The surface at stake is a patch of mixed character on the target, a lysozyme inhibitor LprI-like N-terminal domain-containing protein from Shimia. Greasy residues (Val44, Ala52, Met61, Trp126, Leu141) sit among charged ones (Arg49, Glu57, Glu122, Glu146), with Pro134 and Ser138 between them. A binder here needs nonpolar side chains for the first group and well-placed polar or charged ones for the second.

The binder is a 64-residue minibinder. Its first helix carries all but one of the edits below; the exception lies in the loop just before it. Each trial changes the parent sequence, the best design so far, and an edit is kept only if it improves on that parent. Every structure and every verdict on binding here is computed; none comes from an experiment.

Target sequence: MRLFAFLPALVLSTAAFAQDNFSPAETEACLAGVDRKTDKRVCVGASARACAQDSEEATCMASEIAYWDTRLTVAFALVLDRAKGKDDDAVHMSMQPRDQAGALLKAQDSWKQYRADTCAFEQTLWVTGQPDAPEVQSCHLYLTAEQVFYLEAVALIE

Starting binder, the first parent sequence: MKKDERNFPLDYFMKKQEYIRVVKALENPDELGLSDDEIAEKEARADELLRILREMRREHRRRR

This is the structural model for those sequences.
């Protein structure tokens, strides 16, 4: 044995950690159950609401935000890869390229700024105005989900 | 055991967004091809959403 110091026991996960019981299942089941005429936006937050029955609301909201942030990353990567492929095809066929990838990157950067500024404005509409307030989480969650729906629709159509 | 949903600001934000979409649709219903029945339905929904939003805002203010 070459250890002259021993790692202290890890306590983070047992004593001071407020873990939620979050599952994306309720949101995913809602989304799977809506038809084409039903507004998918009604499903946003379903898992957070279920989680909040047994856990702190803010923690549950953060978990669903993380779920939608992951979906955002996946949807954006898919659409970007397709846009790059179409740009490359145009070059290989001696066609005028349209720079779809560049346009998408610019649109996404603008959207991230819009989300940040819109949710900052929403924060000012409430007396407490705290940065971690539920109003800011709600704004961030909803706008992120809307962008996911947009990118997923682009992936289906285009 | 009472598992009442606490003041959940997501529902408020989502209803506010729906209200804005409904009002925008009513600004130019002919461009959207809305029938008279669809217009009446959206008008009733806008009134209902405004009532709900005002009640939720009032409750939130009381708890803070």
């Amino acid at each position: 044995m070459r250890l002259f110091a021993f790692l202290p026991a890890l306590v983070l996960s047992t004593a001071a950690f407020a873990q939620d019981n979050f599952s994306p299942a309720e949101t995913e089941a809602c989304l799977a159950g809506v038809d084409r005429k039903t507004d998918k936006r009604v499903c946003v937050g379903a898992s957070a609401r279920a989680c909040a029955q047994d856990s702190e609301e803010a923690t549950c909201m953060a978990s669903e935000i993380a779920y939608w942030d992951t979906r955002l990353t996946v949807a954006f990567a898919l659409v970007l890869d397709r846009a790059k492929g179409k740009d490359d095809d145009a070059v290989h066929m001696s066609m005028q390229p349209r720079d779809q990838a560049g346009a998408l990157l610019k649109a996404q950067d603008s959207w991230k700024q819009y989300r940040a500024d819109t949710c900052a404005f929403e924060q000012t509409l409430w007396v407490t105005g705290q940065p971690d307030a539920p109003e800011v989480q709600s704004c961030h969650l909803y706008l992120t989900a809307e962008q996911v729906f947009y990118l997923e629709a682009v992936a289906l159509i285009e | 055991m009472k598992k009442d949903e606490r003041n959940f600001p997501l529902d408020y934000f989502m209803k506010k967004q729906e209200y804005i979409r409904v009002v925008k649709a009513l600004e130019n219903p002919d461009e959207l091809g809305l029938s008279d029945d669809e217009i009446a339905e959206k008008e009733a929904r806008a009134d209902e959403l405004l009532r709900i939003l005002r009640e939720m805002r009032r409750e939130h203010r009381r708890r803070r």

The starting binder has no reliable modelled placement on the target, so its contacts can't be read.

## Trial 1: Phe13→Ile

Position 13 lies in the binder's first helix. Can a branched aliphatic side chain replace the aromatic ring?

Prediction: Phe13→Ile is predicted to bind worse, and the parent sequence stays. Neither version is placed reliably, so no contact explains the drop. Ile stays nonpolar but loses the flat ring, which may be what matters.

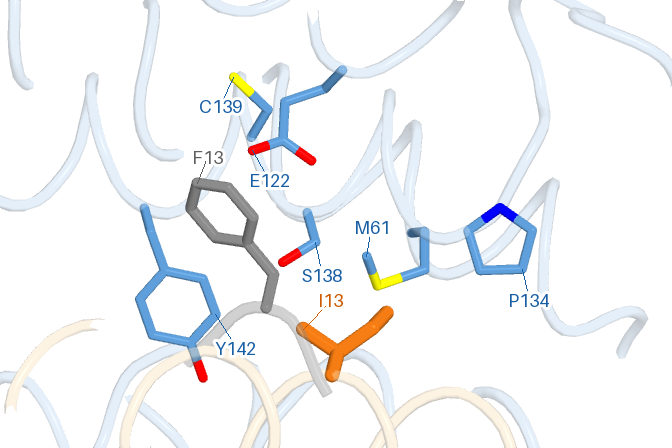
Phe13→Ile, with the old side chain in gray, the new one in orange and target residues, including Met61, Glu122 and Tyr142, in blue. Throughout, dashed lines are the polar contacts of just the one model drawn; the discussion ignores those that don't recur across predictions.

## Trial 2: Phe13→Val

What if the side chain at position 13 is smaller still?

Prediction: with Phe13→Val, predicted affinity falls, so Phe13 remains. Again there is no dependable pose before or after. Val offers less nonpolar surface than Phe and no ring, a plausible but unproven reason for the loss.

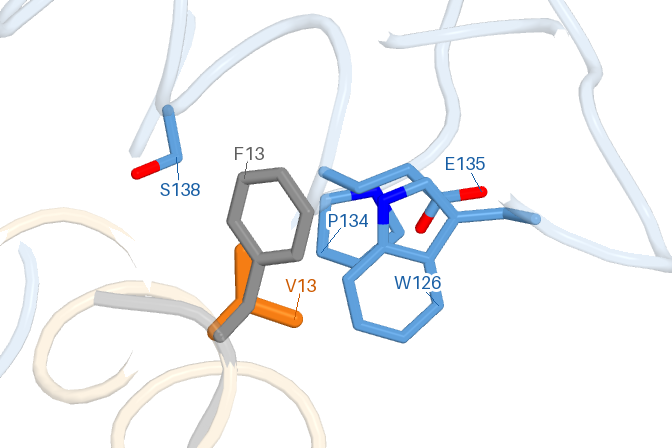
Phe13→Val, with the old binder laid onto the new pose near target residues Trp126, Pro134, Glu135 and Ser138.

## Trial 3: Phe13→Asn

Would a small polar side chain do better at the same helix position?

Prediction: predicted binding is weaker with Phe13→Asn, and the edit is dropped. The models give no trustworthy contacts to compare. Asn swaps a greasy ring for a polar amide, which probably costs nonpolar burial.

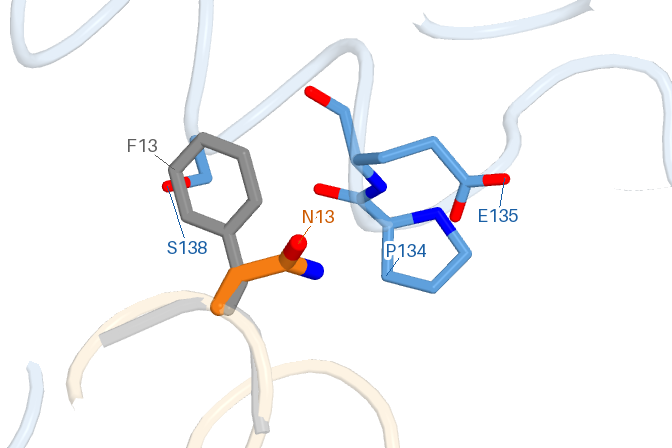
Phe13→Asn, with the old binder laid onto the new pose near target residues Pro134, Glu135 and Ser138.

## Trial 4: Leu10→Lys/Lys16→Arg

Two first-helix edits arrive together. Leu10→Lys turns a nonpolar side chain into a positive one, while Lys16→Arg keeps the positive charge. Does the pair help?

Prediction: the pair is predicted to bind worse than the parent sequence, which carries on unchanged. Without a reliable pose, the contacts can't say why. Leu10→Lys is the larger chemical change, but the trial doesn't separate the two edits.

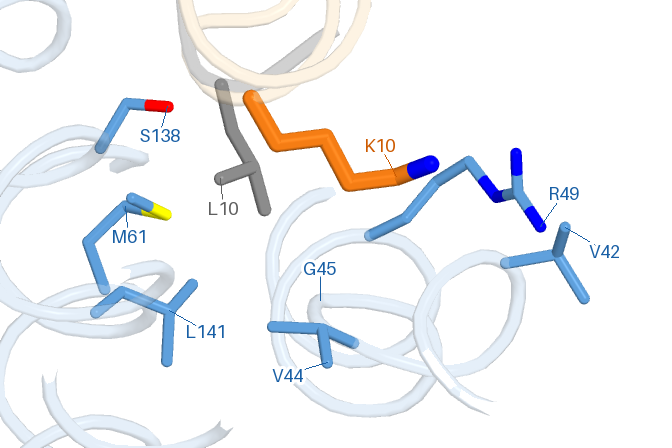
Leu10→Lys, with target residues Val42, Val44, Arg49, Met61, Ser138 and Leu141 drawn.

## Trial 5: Asp11→Phe

Position 11, also in the first helix, holds a negative charge. Is a large aromatic ring any better?

Prediction: predicted binding is essentially unchanged by Asp11→Phe, so the parent sequence keeps Asp11. Charge and size both change greatly here, yet the outcome barely moves. With no dependable contacts on either side, the reason stays open.

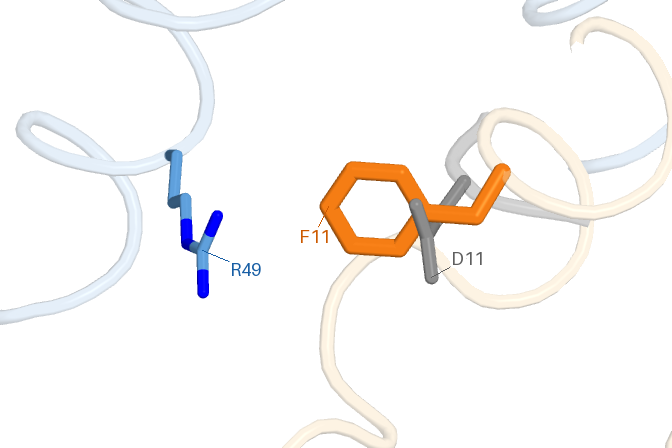
Asp11→Phe, with target residue Arg49 drawn.

## Trial 6: Asn7→Phe

Asn7 sits near the start of the first helix. What happens when this polar side chain becomes an aromatic one?

Prediction: Asn7→Phe is predicted to bind better, and Phe7 joins the parent sequence. The old contacts are unknown, but the new model is placed reliably: Phe7 rests against the target's Ala48, Arg49, Ala52, Glu57 and Met61, and its backbone hydrogen-bonds to Glu57. A large nonpolar ring likely suits the alanines and methionine better than an amide does.

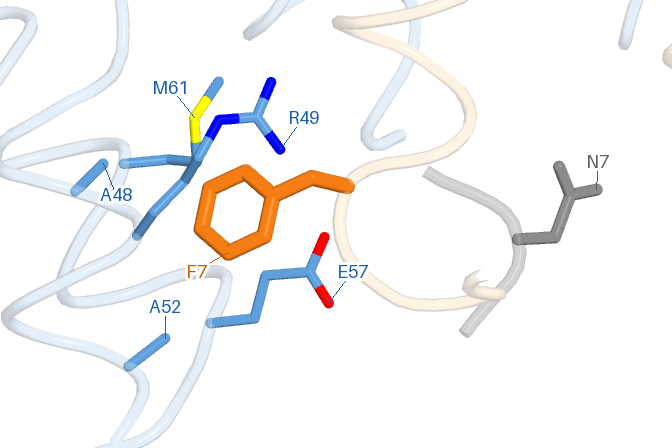
Asn7→Phe, with the old binder laid onto the new pose beside target residues Ala48, Arg49, Ala52, Glu57 and Met61.

## Trial 7: Phe7→Gln

Can a longer polar side chain fill the place Phe7 now occupies?

Prediction: no; predicted affinity falls with Phe7→Gln, and Phe7 stays. In the parent, the ring covers Ala48, Arg49, Ala52, Glu57 and Met61. With Gln7 the binder loses its reliable placement altogether. The likely cost is the nonpolar ring, which a polar amide can't replace.

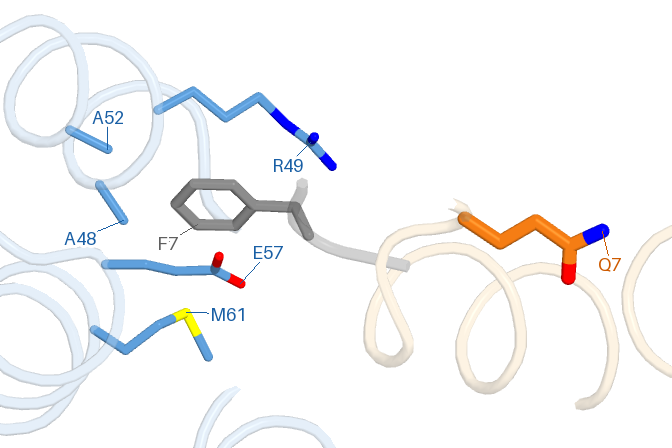
Phe7→Gln, with the variant laid onto the earlier pose beside target residues Ala48, Arg49, Ala52, Glu57 and Met61.

## Trial 8: Pro9→Phe

Pro9, in the first helix, touches the target's Pro134 and Glu135. Would an aromatic ring reach more?

Prediction: Pro9→Phe is predicted to bind much better, and Phe9 enters the parent sequence. It keeps both neighbors and adds the target's Trp126. Elsewhere, the binder's Met14 gains contact with Val44, while Arg21 gives up a salt bridge with Glu146. Extra aromatic surface against Trp126 is a reasonable explanation, since the gain comes despite that lost salt bridge.

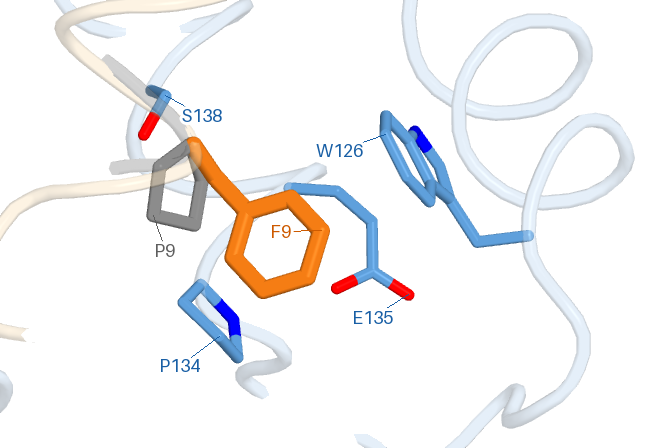
Pro9→Phe, with target residues Trp126, Pro134, Glu135 and Ser138 drawn.

## Trial 9: Phe8→Tyr

Phe8, next door in the helix, also lies against Trp126. Does adding a hydroxyl change anything?

Prediction: predicted affinity holds steady with Phe8→Tyr, so the parent sequence keeps Phe8. Tyr8 makes the same contact with Trp126. Both side chains are aromatic, which probably explains why they are interchangeable here.

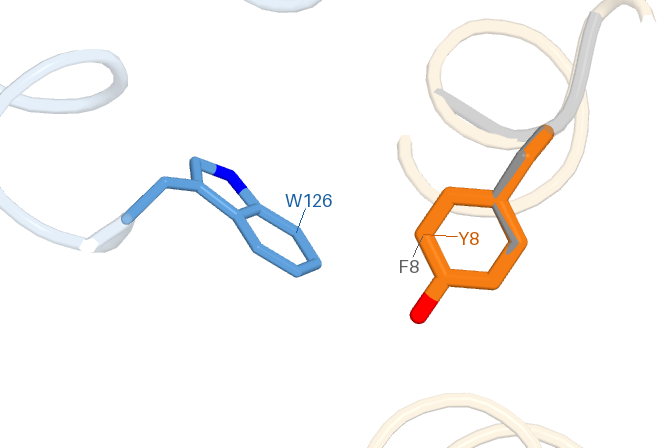
Phe8→Tyr, with target residue Trp126 drawn.

## Trial 10: Leu10→Glu

Leu10 nestles against the target's Ser138 and Leu141, and its backbone hydrogen-bonds to Ser138. Can this spot take a negative charge?

Prediction: predicted binding is far weaker with Leu10→Glu, and the edit is rejected. The reliable pose disappears, and Leu10's contacts can no longer be counted on. Placing a charge where a nonpolar side chain met Leu141 is the likely problem.

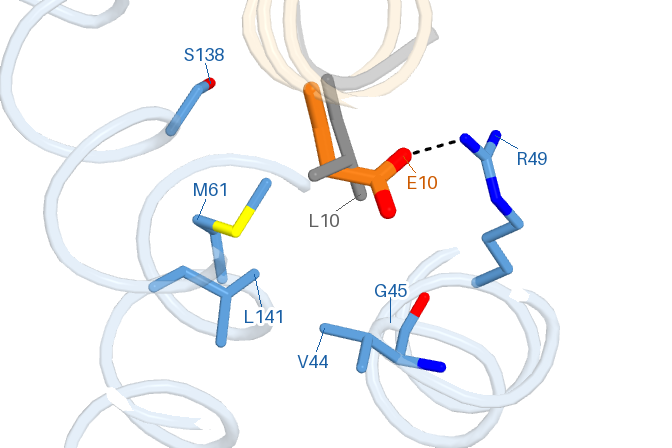
Leu10→Glu, with target residues Val44, Gly45, Arg49, Met61, Ser138 and Leu141 drawn.

## Trial 11: Leu10→Phe/Phe13→Trp

Two side chains in the helix grow at once. Leu10 touches Ser138 and Leu141; Phe13 touches Glu122, Cys139 and Tyr142. Is bigger better?

Prediction: the pair is predicted to bind much worse, so neither edit is kept. Oddly, local contacts increase: Phe10 adds Val44, Gly45 and Met61, and Trp13 adds Ser138. Elsewhere, Phe7 loses its backbone bond to Glu57, Met14 leaves Val44, and the binder's Asp4 comes close to Glu57, a like charge. The extra bulk may disturb these neighbors, but the trial can't say which edit is responsible.

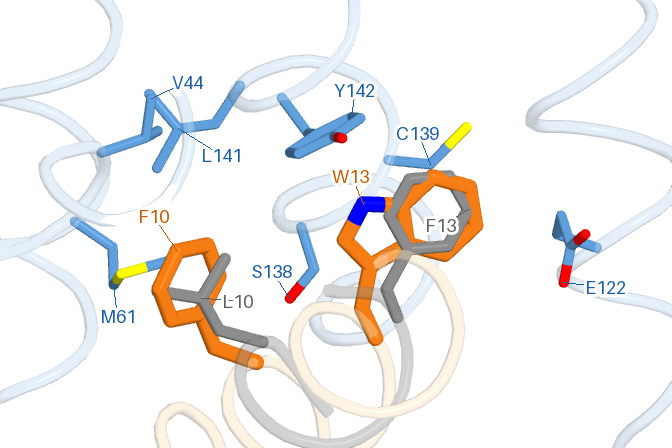
Leu10→Phe/Phe13→Trp, with target residues including Val44, Met61, Glu122, Ser138, Leu141 and Tyr142 drawn.

## Trial 12: Phe7→His

His keeps a ring at position 7 but makes it smaller and more polar. Is that enough?

Prediction: Phe7→His is predicted to bind far worse, and Phe7 remains. His7 still meets Ala48 and Arg49 but loses Ala52, Glu57 and Met61. The binder's Asp11 also drops its salt bridge with Arg49, and Arg6 its side-chain hydrogen bond to the backbone of Ala52. The smaller, more polar ring probably covers this nonpolar patch poorly.

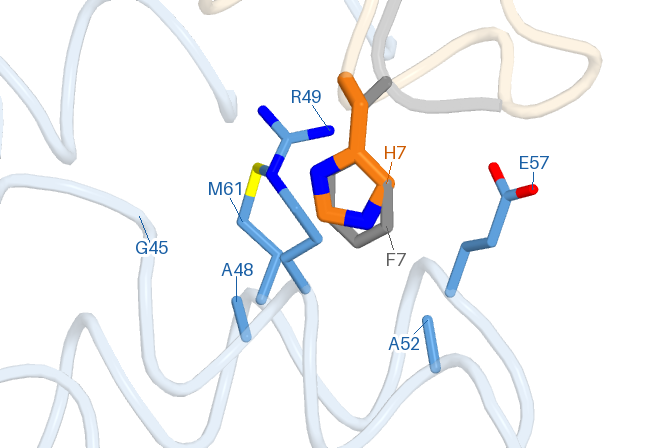
Phe7→His, with target residues including Ala48, Arg49, Ala52, Glu57 and Met61 drawn.

## Trial 13: Phe13→Tyr

Phe13 lies against Glu122, Cys139 and Tyr142 of the target. Does a hydroxyl on its ring matter?

Prediction: hardly at all; Phe13→Tyr leaves predicted binding about where it was, and Phe13 stays in the parent sequence. Tyr13 touches the same three residues. Keeping an aromatic ring of similar size likely preserves the fit.

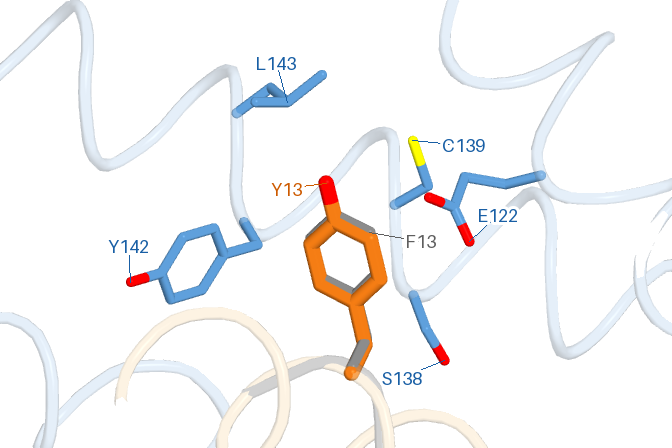
Phe13→Tyr, with target residues Glu122, Ser138, Cys139, Tyr142 and Leu143 drawn.

## Trial 14: Asp4→Gly/Arg6→Met

Asp4, in the loop before the helix, has no steady contact. Arg6, in the helix, lies against Ala52 and hydrogen-bonds to its backbone. What if both charges go?

Prediction: the pair is predicted to bind better, and both edits join the parent sequence. Met6 now covers Glu57, Ala58, Met61, Pro134 and Gln137, while the backbones of Gly4 and Met6 both hydrogen-bond to Glu57. Phe7's own backbone bond there is lost, as is the salt bridge between Asp11 and Arg49. Met's nonpolar side chain plausibly suits Ala58, Met61 and Pro134, though the two edits aren't tested apart.

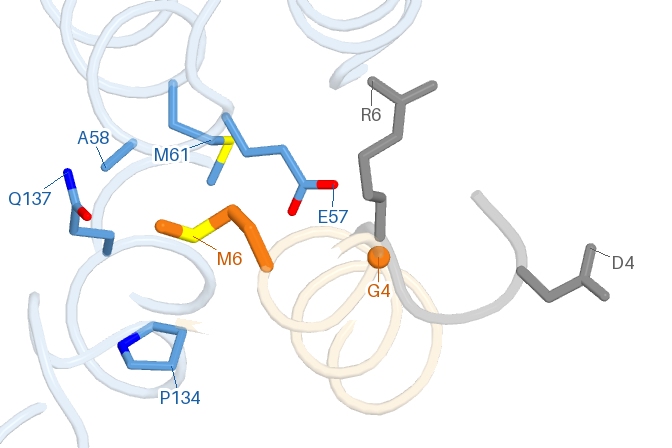
Asp4→Gly/Arg6→Met, with the old binder laid onto the new pose beside target residues Glu57, Ala58, Met61, Pro134 and Gln137.

## Trial 15: Phe7→Lys

With Met6 beside it, can position 7 now take a long, positively charged side chain?

Prediction: predicted affinity drops steeply with Phe7→Lys, and Phe7 holds its place. The ring's broad contact with Ala48, Arg49, Ala52, Glu57 and Met61 shrinks to a light touch on Arg49 and Glu57. Met6 also lets go of Ala58, Pro134 and Gln137. A charged side chain is probably a poor substitute for a ring on this largely nonpolar patch.

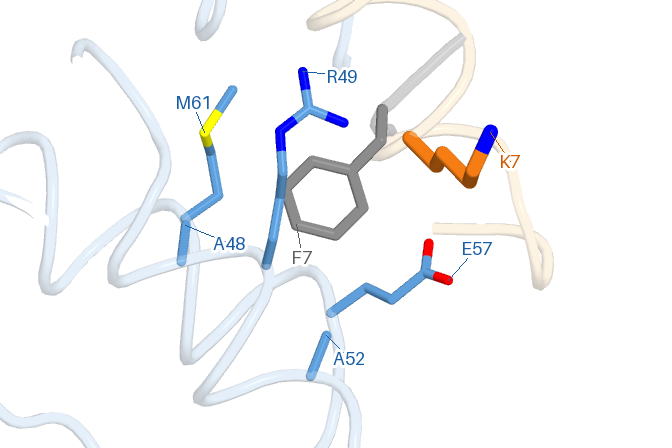
Phe7→Lys, with target residues Ala48, Arg49, Ala52, Glu57 and Met61 drawn.

## Trial 16: Met6→Phe

Aromatic rings serve at several nearby positions. Does one also suit position 6?

Prediction: Met6→Phe is predicted to bind worse, so Met6 stays. Phe6 keeps every side-chain contact of Met6 and adds Asp132, but its backbone hydrogen bond moves from Glu57 to Ser138. Met14 also loses Val44, which Leu10 picks up. These shifts don't clearly account for the drop.

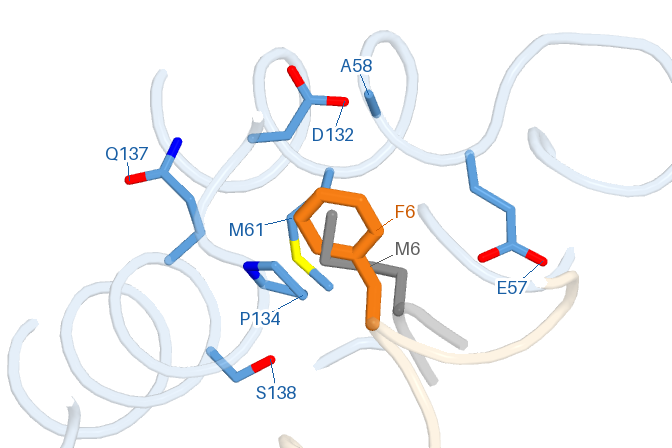
Met6→Phe, with target residues Glu57, Ala58, Met61, Asp132, Pro134, Gln137 and Ser138 drawn.

## The design that comes out ahead

The best design is the parent sequence from trial 14, which carries Asp4→Gly, Arg6→Met, Asn7→Phe and Pro9→Phe. It is predicted to bind far better than the starting binder, and its modelled placement is reliable.

Final binder: MKKGEMFFFLDYFMKKQEYIRVVKALENPDELGLSDDEIAEKEARADELLRILREMRREHRRRR

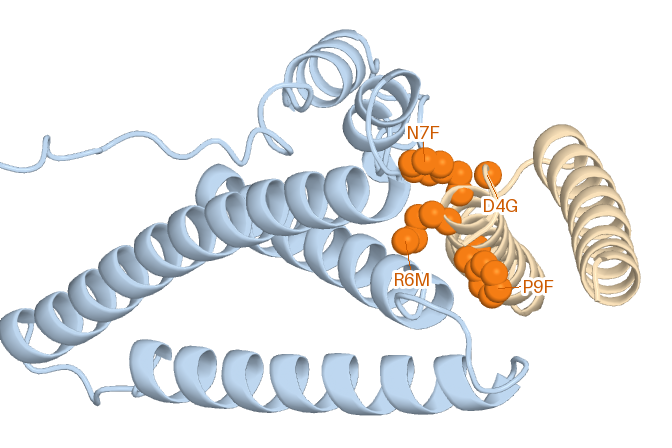
The whole final complex, with the target in pale blue, the binder in pale orange and the side chains that differ from the start as orange spheres.

## What this target wants from a binder

The predictions favor a first helix that presents a nonpolar, largely aromatic face. Position 7 gives the clearest lesson: Phe covers the patch from Ala48 to Met61, and Asn, Gln, His and Lys all fare worse there. Phe also beats Pro at position 9, where it reaches Trp126. Position 8 accepts Phe or Tyr against the same tryptophan.

Position 13 wants an aromatic ring of moderate size. Phe and Tyr are equivalent, while Ile, Val and Asn lose ground, though those three were judged without a reliable pose. Trp was tried only alongside Leu10→Phe, so its own effect is unknown. At position 10, Leu is favored and Glu is strongly disfavored; Lys and Phe appeared only in losing pairs. Position 6 prefers Met to Phe, but Met's advantage over Arg can't be separated from the Asp4→Gly edit.

Charge still has a place at the edges. In the final model, the binder's Lys16 pairs with Glu122, and Arg21 with Asp39 and Glu146, although no trial tests either contact on its own. The predictions advise against putting polar or charged side chains at position 7 or a negative charge at position 10, and against assuming that more contacts mean stronger binding: trials 11 and 16 both add some and still lose.